# Nanobody variants against an autophagy-related protein

Target sequence: MSFKSEHPIDRRKSEAERIRSKYPDRIPVICEKADKSDIPDIDKKKYLVPADLTVGQFMYVIRKRIKLPPERAIFIFIRNVIPQQASLMSTIYEEEKDEDGFLYITYTGENTFG

Starting nanobody (VHH): EVKLVESGGGLVQPGGSLRLSCAASGRSLGLSLMGWYRQTPGKQRDLVAGIDSRGLIFYGDSVKGRFTISRDNTKNTVYLQMNSLKPEDTAVYYCAALRISGETGEIDSYWGQGTQVTVSS

Predicted complex (target, then binder):
């Protein structure tokens, strides 16, 4: 079940506002596996990410969390677009955050937008 | 806390070599990933190289084959050997480190002050 389907929007908005107020140097991120990808599932979806973390550094966090072997590729999508790895998570957040205040990231083992 | 201090930058001719060092101090045990990024004015910090606690290594495409990252775990120090330097390698080079909690997944990031590398004829 997706994070949005399990949590009503009022609750998601309140939580994102709480995080941003209490942890102003953190970005609230929801990370989920793309449907039917053969890459391992992630057991934790919600992350408080340092504002100065790069996209590439966050991809390493995902790899470590799902215990992805070093030879396996991982791709991430934000609004169906692959972000540049050099981008700061805080910059992506300001441009691509959801109406509920979370940044949603999908990970997959397949590059469907090559 | 963790403090990262870079050294080894300077001016070098094209084709030359430099070796950067990054010393981690403070509560520097348990860093999950250390590495080097570089930035020119008005641009993002690009990955140069990274090495994790198990020895997994990453390189940026533009430096692969020319730069070598290594780590001395006894000194909590990461090195970047830069060979065959080009003017395009001119940038401020930043050391960065990541700590990831195994249980909570809490992420902490640390950045050094930067060291200038200038490749000019």
């Amino acid at each position: 079940m997706s994070f949005k389907s399990e949590h009503p929007i009022d609750r998601r908005k309140s939580e994102a506002e709480r995080i941003r107020s209490k942890y102003p140097d953190r970005i609230p991120v929801i990370c989920e596996k793309a449907d039917k990808s053969d890459i391992p599932d992630i057991d934790k979806k919600k992350y408080l990410v340092p504002a100065d973390l790069t996209v590439g550094q966050f991809m390493y966090v995902i790899r470590k969390r799902i215990k992805l072997p070093p030879e396996r590729a991982i791709f991430i999508f934000i609004r169906n677009v692959i972000p540049q790895q050099a981008s700061l998570m805080s910059t992506i957040y300001e441009e691509e955050k959801d109406e509920d205040g979370f940044l949603y990231i999908t990970y997959t083992g397949e590059n469907t937008f090559g | 806390e963790v403090k990262l201090v870079e050294s080894g930058g300077g001016l070098v001719q094209p084709g030359g070599s430099l070796r950067l060092s990054c010393a981690a101090s403070g509560r520097s045990l348990g860093l999950s990933l250390m590495g080097w990024y570089r930035q020119t004015p008005g641009k993002q910090r690009d990955l140069v190289a990274g090495i994790d606690s198990r020895g997994l290594i990453f390189y940026g495409d533009s430096v692969k084959g020319r730069f070598t990252i290594s780590r001395d775990n006894t000194k909590n120090t990461v090195y970047l050997q830069m060979n065959s330097l080009k003017p395009e390698d001119t940038a401020v080079y930043y050391c960065a480190a990541l700590r990831i909690s195994g249980e909570t997944g809490e992420i902490d990031s640390y950045w050094g002050q930067g060291t200038q590398v200038t490749v000019s004829s």

The site spanned a target helix (Q57 to R65), a strand (K46 to V49) and loops bearing R26, P50, D52 and L53. The binder's CDR1 and CDR2 gathered around target Y60, while CDR3 covered the hydrophobic patch of P50, L53 and V61. Numbering is sequential along each chain and follows no antibody scheme. All structures and binding outcomes were computed, not measured.

## Candidate 1: D52V and S109W

Modeling suggested that, upon changing D to V at position 52 and S to W at position 109, the binder lost much of its affinity. Binder D52 had hydrogen-bonded to target Y60, and binder S109 to target D52. Valine cannot form the first bond, and tryptophan is far bulkier than serine, but no reliable pose emerged to show either effect.

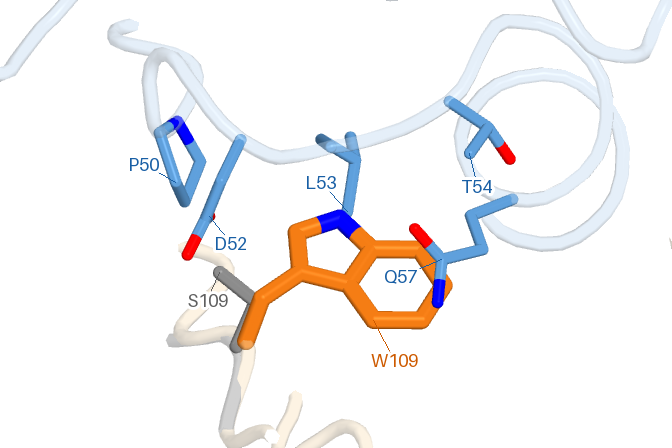
S109W overlaid on the earlier pose, with the old side chain in gray, the new in orange, and target P50, D52, L53, T54 and Q57 in blue. Here and below, any dashes link polar atoms that lie close in one sampled model; the text follows the consensus of the predictions, so the two can differ.

## Candidate 2: D52Y and I100F

With D to Y at position 52 and I to F at position 100, predicted engagement faded sharply. Both original residues had touched target Y60, and I100 also met target V61. Two added rings may have crowded the helix, although the variant could not be placed with confidence.

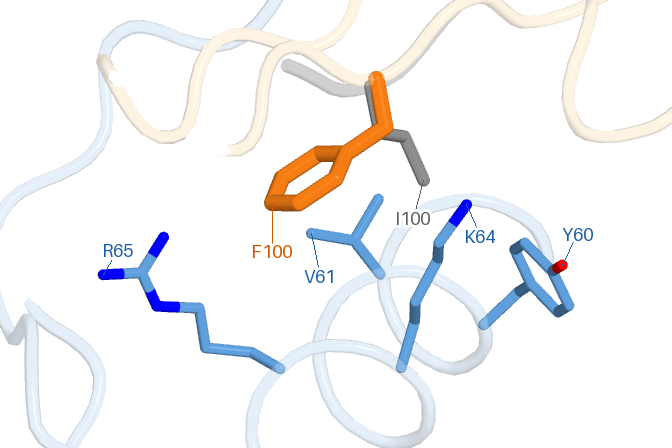
I100F overlaid on the earlier pose, beside target Y60, V61, K64 and R65.

## Candidate 3: S109Y

Predicted binding with S to Y at position 109 fell far behind that of the starting design, still the current lead. Serine had rested against target P50 while bonding to target D52. This edit alone left the pose uncertain, suggesting that a hydroxyl on a long aromatic side chain could not substitute for one near the backbone.

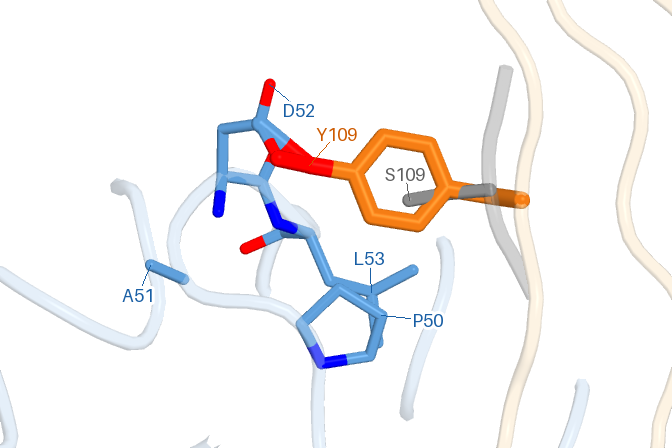
S109Y beside target P50, A51, D52 and L53.

## Candidate 4: L29S and G102A

Modeling suggested that, with L to S at position 29 and G to A at position 102, the binder gained affinity, and this became the current lead. The contacts did not explain why. Position 29 had no lasting partner before or after, position 102 only grazed target R65, and binder I107 lost its contact with target L53.

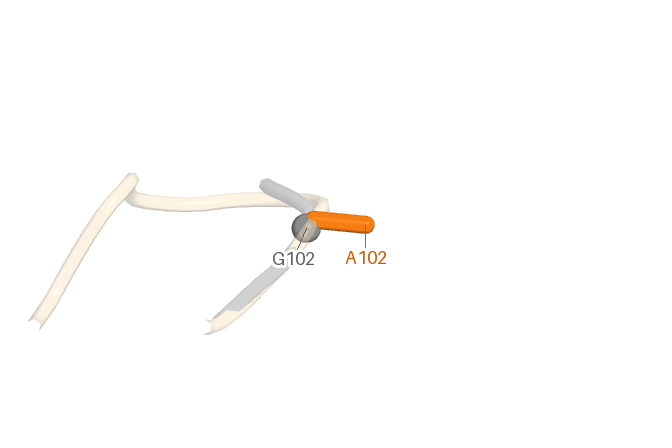
G102A, with no target residue near enough to be drawn.

## Candidate 5: S109R

After S to R at position 109, engagement likely weakened greatly. Arginine could in principle pair with target D52, the serine's hydrogen-bond partner, yet no dependable pose resulted. A complementary charge apparently did not make up for the added length beside target P50.

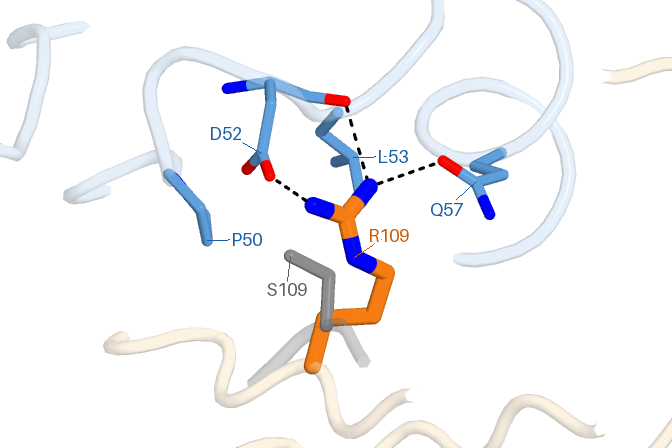
S109R beside target P50, D52, L53 and Q57.

## Candidate 6: L98V

Computed binding with L to V at position 98 surpassed that of the current lead, and the edit was kept. In the lead, this CDR3 leucine had touched only target Q57, whereas valine met both L53 and Q57. The shorter, branched side chain may have let the surfaces settle together differently. Binder S32 and Y37 gained hydrogen bonds to target K64 and T54, respectively, although some packing was lost, including that of binder Q44 against target A86.

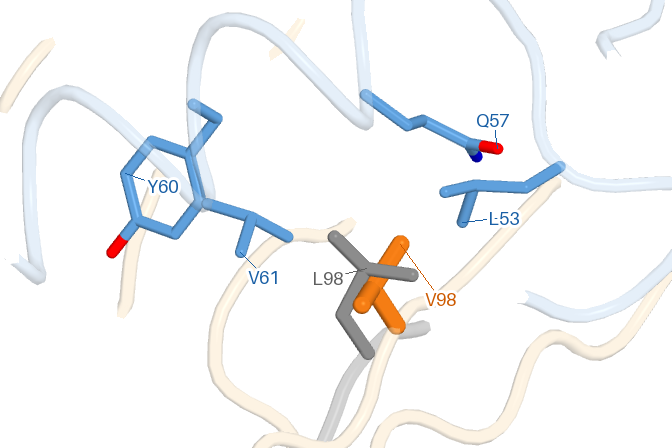
L98V beside target L53, Q57, Y60 and V61.

## Candidate 7: E106R and S109Y

Modeling indicated a large loss of affinity upon changing E to R at position 106 and S to Y at position 109. Binder E106 had formed a salt bridge with target R26, and arginine put a like charge there instead. The binder adopted a different pose, in which Y109 lay against target L53 and V61 without the bond to target D52. Either edit could have contributed, though the tyrosine had already been costly alone.

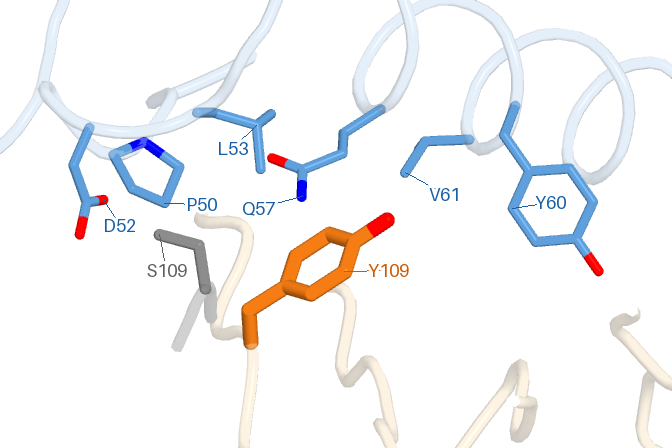
S109Y beside target P50, D52, L53, Q57, Y60 and V61.

## Candidate 8: L33F and L56Q

With L to F at position 33 and L to Q at position 56, predicted engagement dropped steeply. In CDR1, L33 had touched target Q57 and Y60, but phenylalanine kept only Y60. In CDR2, glutamine preserved the leucine's contact with target P70. The pose shifted, and binder Y37 lost its hold on target T54 and A86, perhaps because the larger ring displaced the binder.

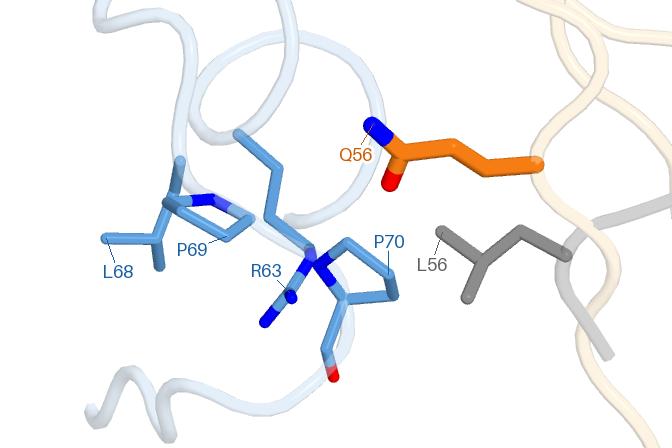
L56Q beside target R63, L68, P69 and P70.

## Candidate 9: S29F and V98L

Predicted binding with S to F at position 29 and V to L at position 98 trailed that of the current lead. Position 29 still made no stable contact. Restoring leucine removed the contact of position 98 with target L53, and the bond from binder Y37 to target T54 also disappeared. This mirrored candidate 6 and was consistent with a preference for valine.

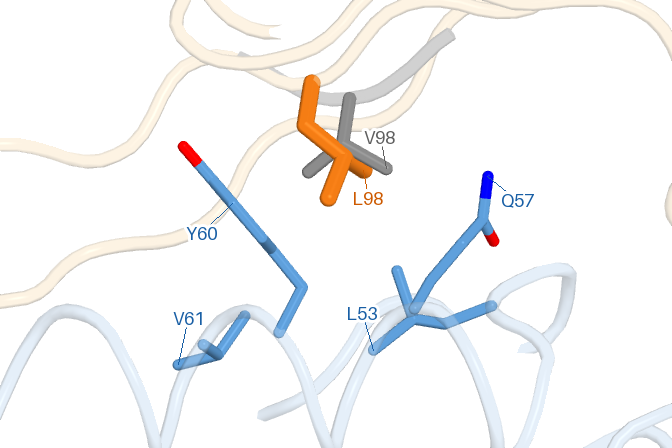
V98L beside target L53, Q57, Y60 and V61.

## Candidate 10: I57T and I100V

Modeling suggested that the binder lost affinity with I to T at position 57 and I to V at position 100. Neither residue at position 57 engaged the target steadily. I100 had covered target Y60 and V61, whereas valine, one carbon smaller, only brushed V61. Target Y60 also lost its hydrogen bond with binder D52 and its packing with binder F58, while gaining a bond to the binder S32 backbone. Isoleucine's reach may therefore have supported this cluster.

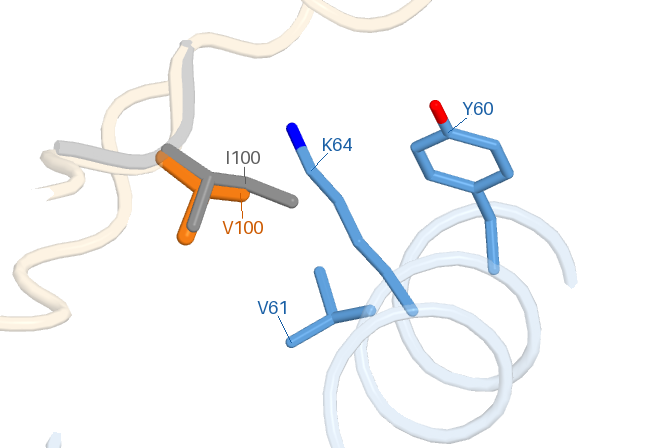
I100V beside target Y60, V61 and K64.

## Candidate 11: L33I and S109W

Engagement likely diminished greatly after L to I at position 33 and S to W at position 109. In a different pose, I33 touched target Y60 and K64 instead of Q57 and Y60. W109 spread over target L53 and the helix, giving up target P50 and D52. Broader hydrophobic contact apparently could not replace the serine's fit, although the two edits were not separated.

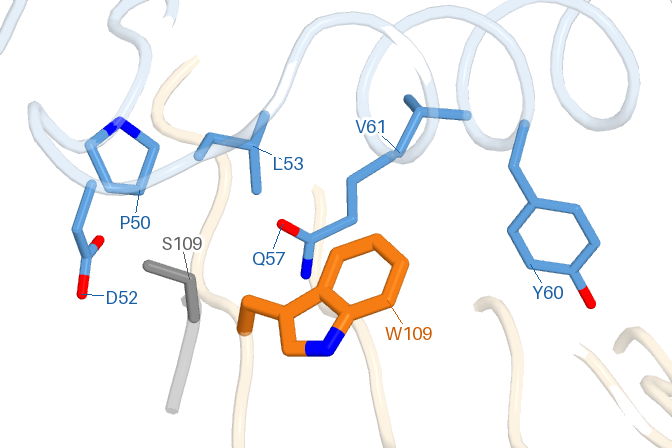
S109W beside target P50, D52, L53, Q57, Y60 and V61.

## Candidate 12: L33F

Computed binding with L to F at position 33 lagged far behind that of the current lead. Leucine had nestled against target Q57 and Y60, and the variant had no trustworthy pose. This edit was thus sufficient for a large loss without its partner from candidate 8, probably because a rigid ring fitted poorly against the helix.

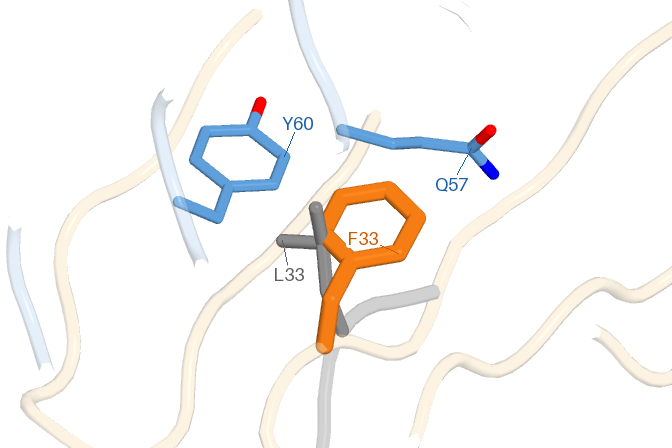
L33F beside target Q57 and Y60.

## Candidate 13: S32P and E106A

Modeling suggested that, with S to P at position 32 and E to A at position 106, the binder roughly retained its affinity, and the current lead was unchanged. Proline traded a hydrogen bond to target K64 for packing against Y60, and alanine gave up the salt bridge to target R26. Either these polar contacts contributed little, or gains and losses offset each other.

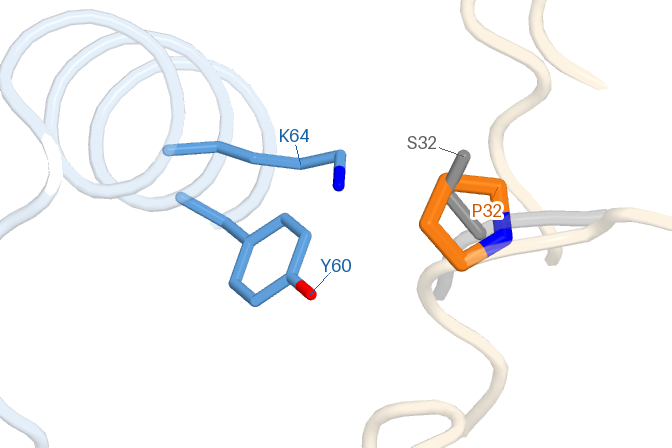
S32P beside target Y60 and K64.

## Candidate 14: I100V and S109G

With I to V at position 100 and S to G at position 109, predicted engagement faded severely. V100 kept target V61 but lost Y60. Glycine, lacking a hydroxyl, lost the bond to target D52 and scarcely reached P50 and L53. The drop exceeded that of candidate 10, which shared the valine, hinting that small size alone was insufficient at position 109.

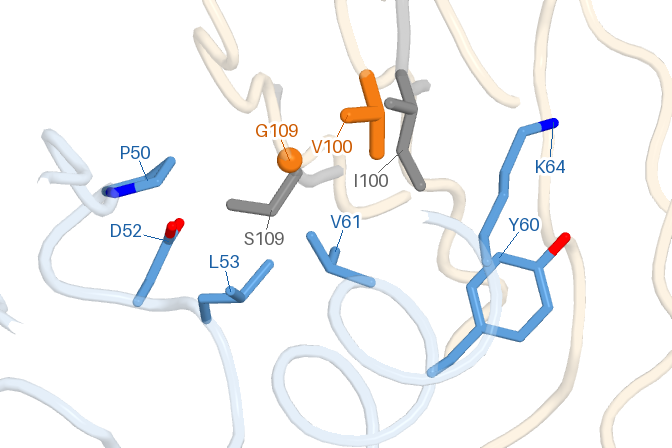
S109G and I100V beside target P50, D52, L53, Y60, V61 and K64.

## Candidate 15: A102S and E106I

Predicted binding with A to S at position 102 and E to I at position 106 exceeded that of the current lead, and both edits were carried forward. Position 102, previously without a stable partner, gained a backbone hydrogen bond to target R65. I106 exchanged the salt bridge with target R26 for packing against Y23 and L48, whose aromatic and aliphatic surfaces suit a branched hydrophobic residue. Elsewhere, binder F58 reached target R63, and binder Y37 moved from target T54 to Q57. Neither edit could be credited alone.

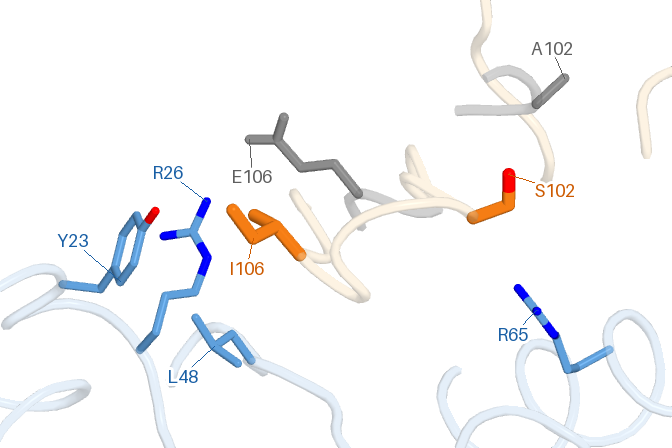
E106I and A102S beside target Y23, R26, L48 and R65.

## Candidate 16: G105F

Modeling pointed to a large loss of affinity upon changing G to F at position 105. The backbone hydrogen bond with target L48 persisted and the ring met target K44, while binder F58 lost target R63. These modest changes did not explain the size of the loss. Glycine may have allowed a CDR3 conformation that phenylalanine strained.

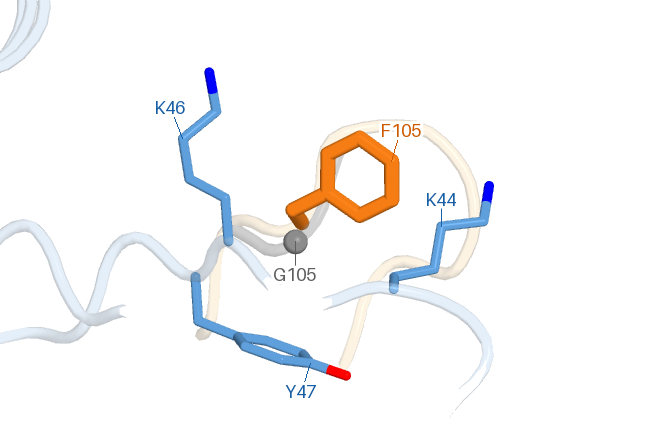
G105F beside target K44, K46 and Y47.

## Final design

Candidate 15 was the best overall, with predicted binding far above that of the start. Its net edits were L to S at position 29, L to V at position 98, G to S at position 102 and E to I at position 106.

Final sequence: EVKLVESGGGLVQPGGSLRLSCAASGRSSGLSLMGWYRQTPGKQRDLVAGIDSRGLIFYGDSVKGRFTISRDNTKNTVYLQMNSLKPEDTAVYYCAAVRISSETGIIDSYWGQGTQVTVSS

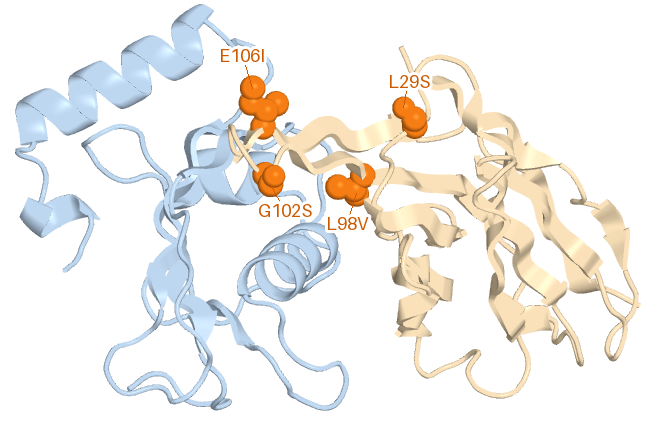
The final complex, with the target in pale blue, the binder in pale orange and side chains differing from the start as orange spheres.

## What the predictions favored

Along the target helix, the predictions favored closely sized aliphatic binder residues: leucine at 33, valine at 98 and isoleucine at 100, with binder D52 and F58 also engaging target Y60. Beside the strand they favored glycine at 105 and isoleucine at 106, the latter introduced together with serine at 102. Binder I107 on the hydrophobic patch, D108 paired with target R26, and W111 against target D52 also carried the modeled interface, but were never varied.

Position 109 appeared to need a small hydrogen-bond donor for target D52, as every candidate lacking that serine fared far worse. The predictions argued against bulky residues there, against phenylalanine at 33 or 105 and, less certainly, against replacing binder D52 or placing a positive charge beside target R26.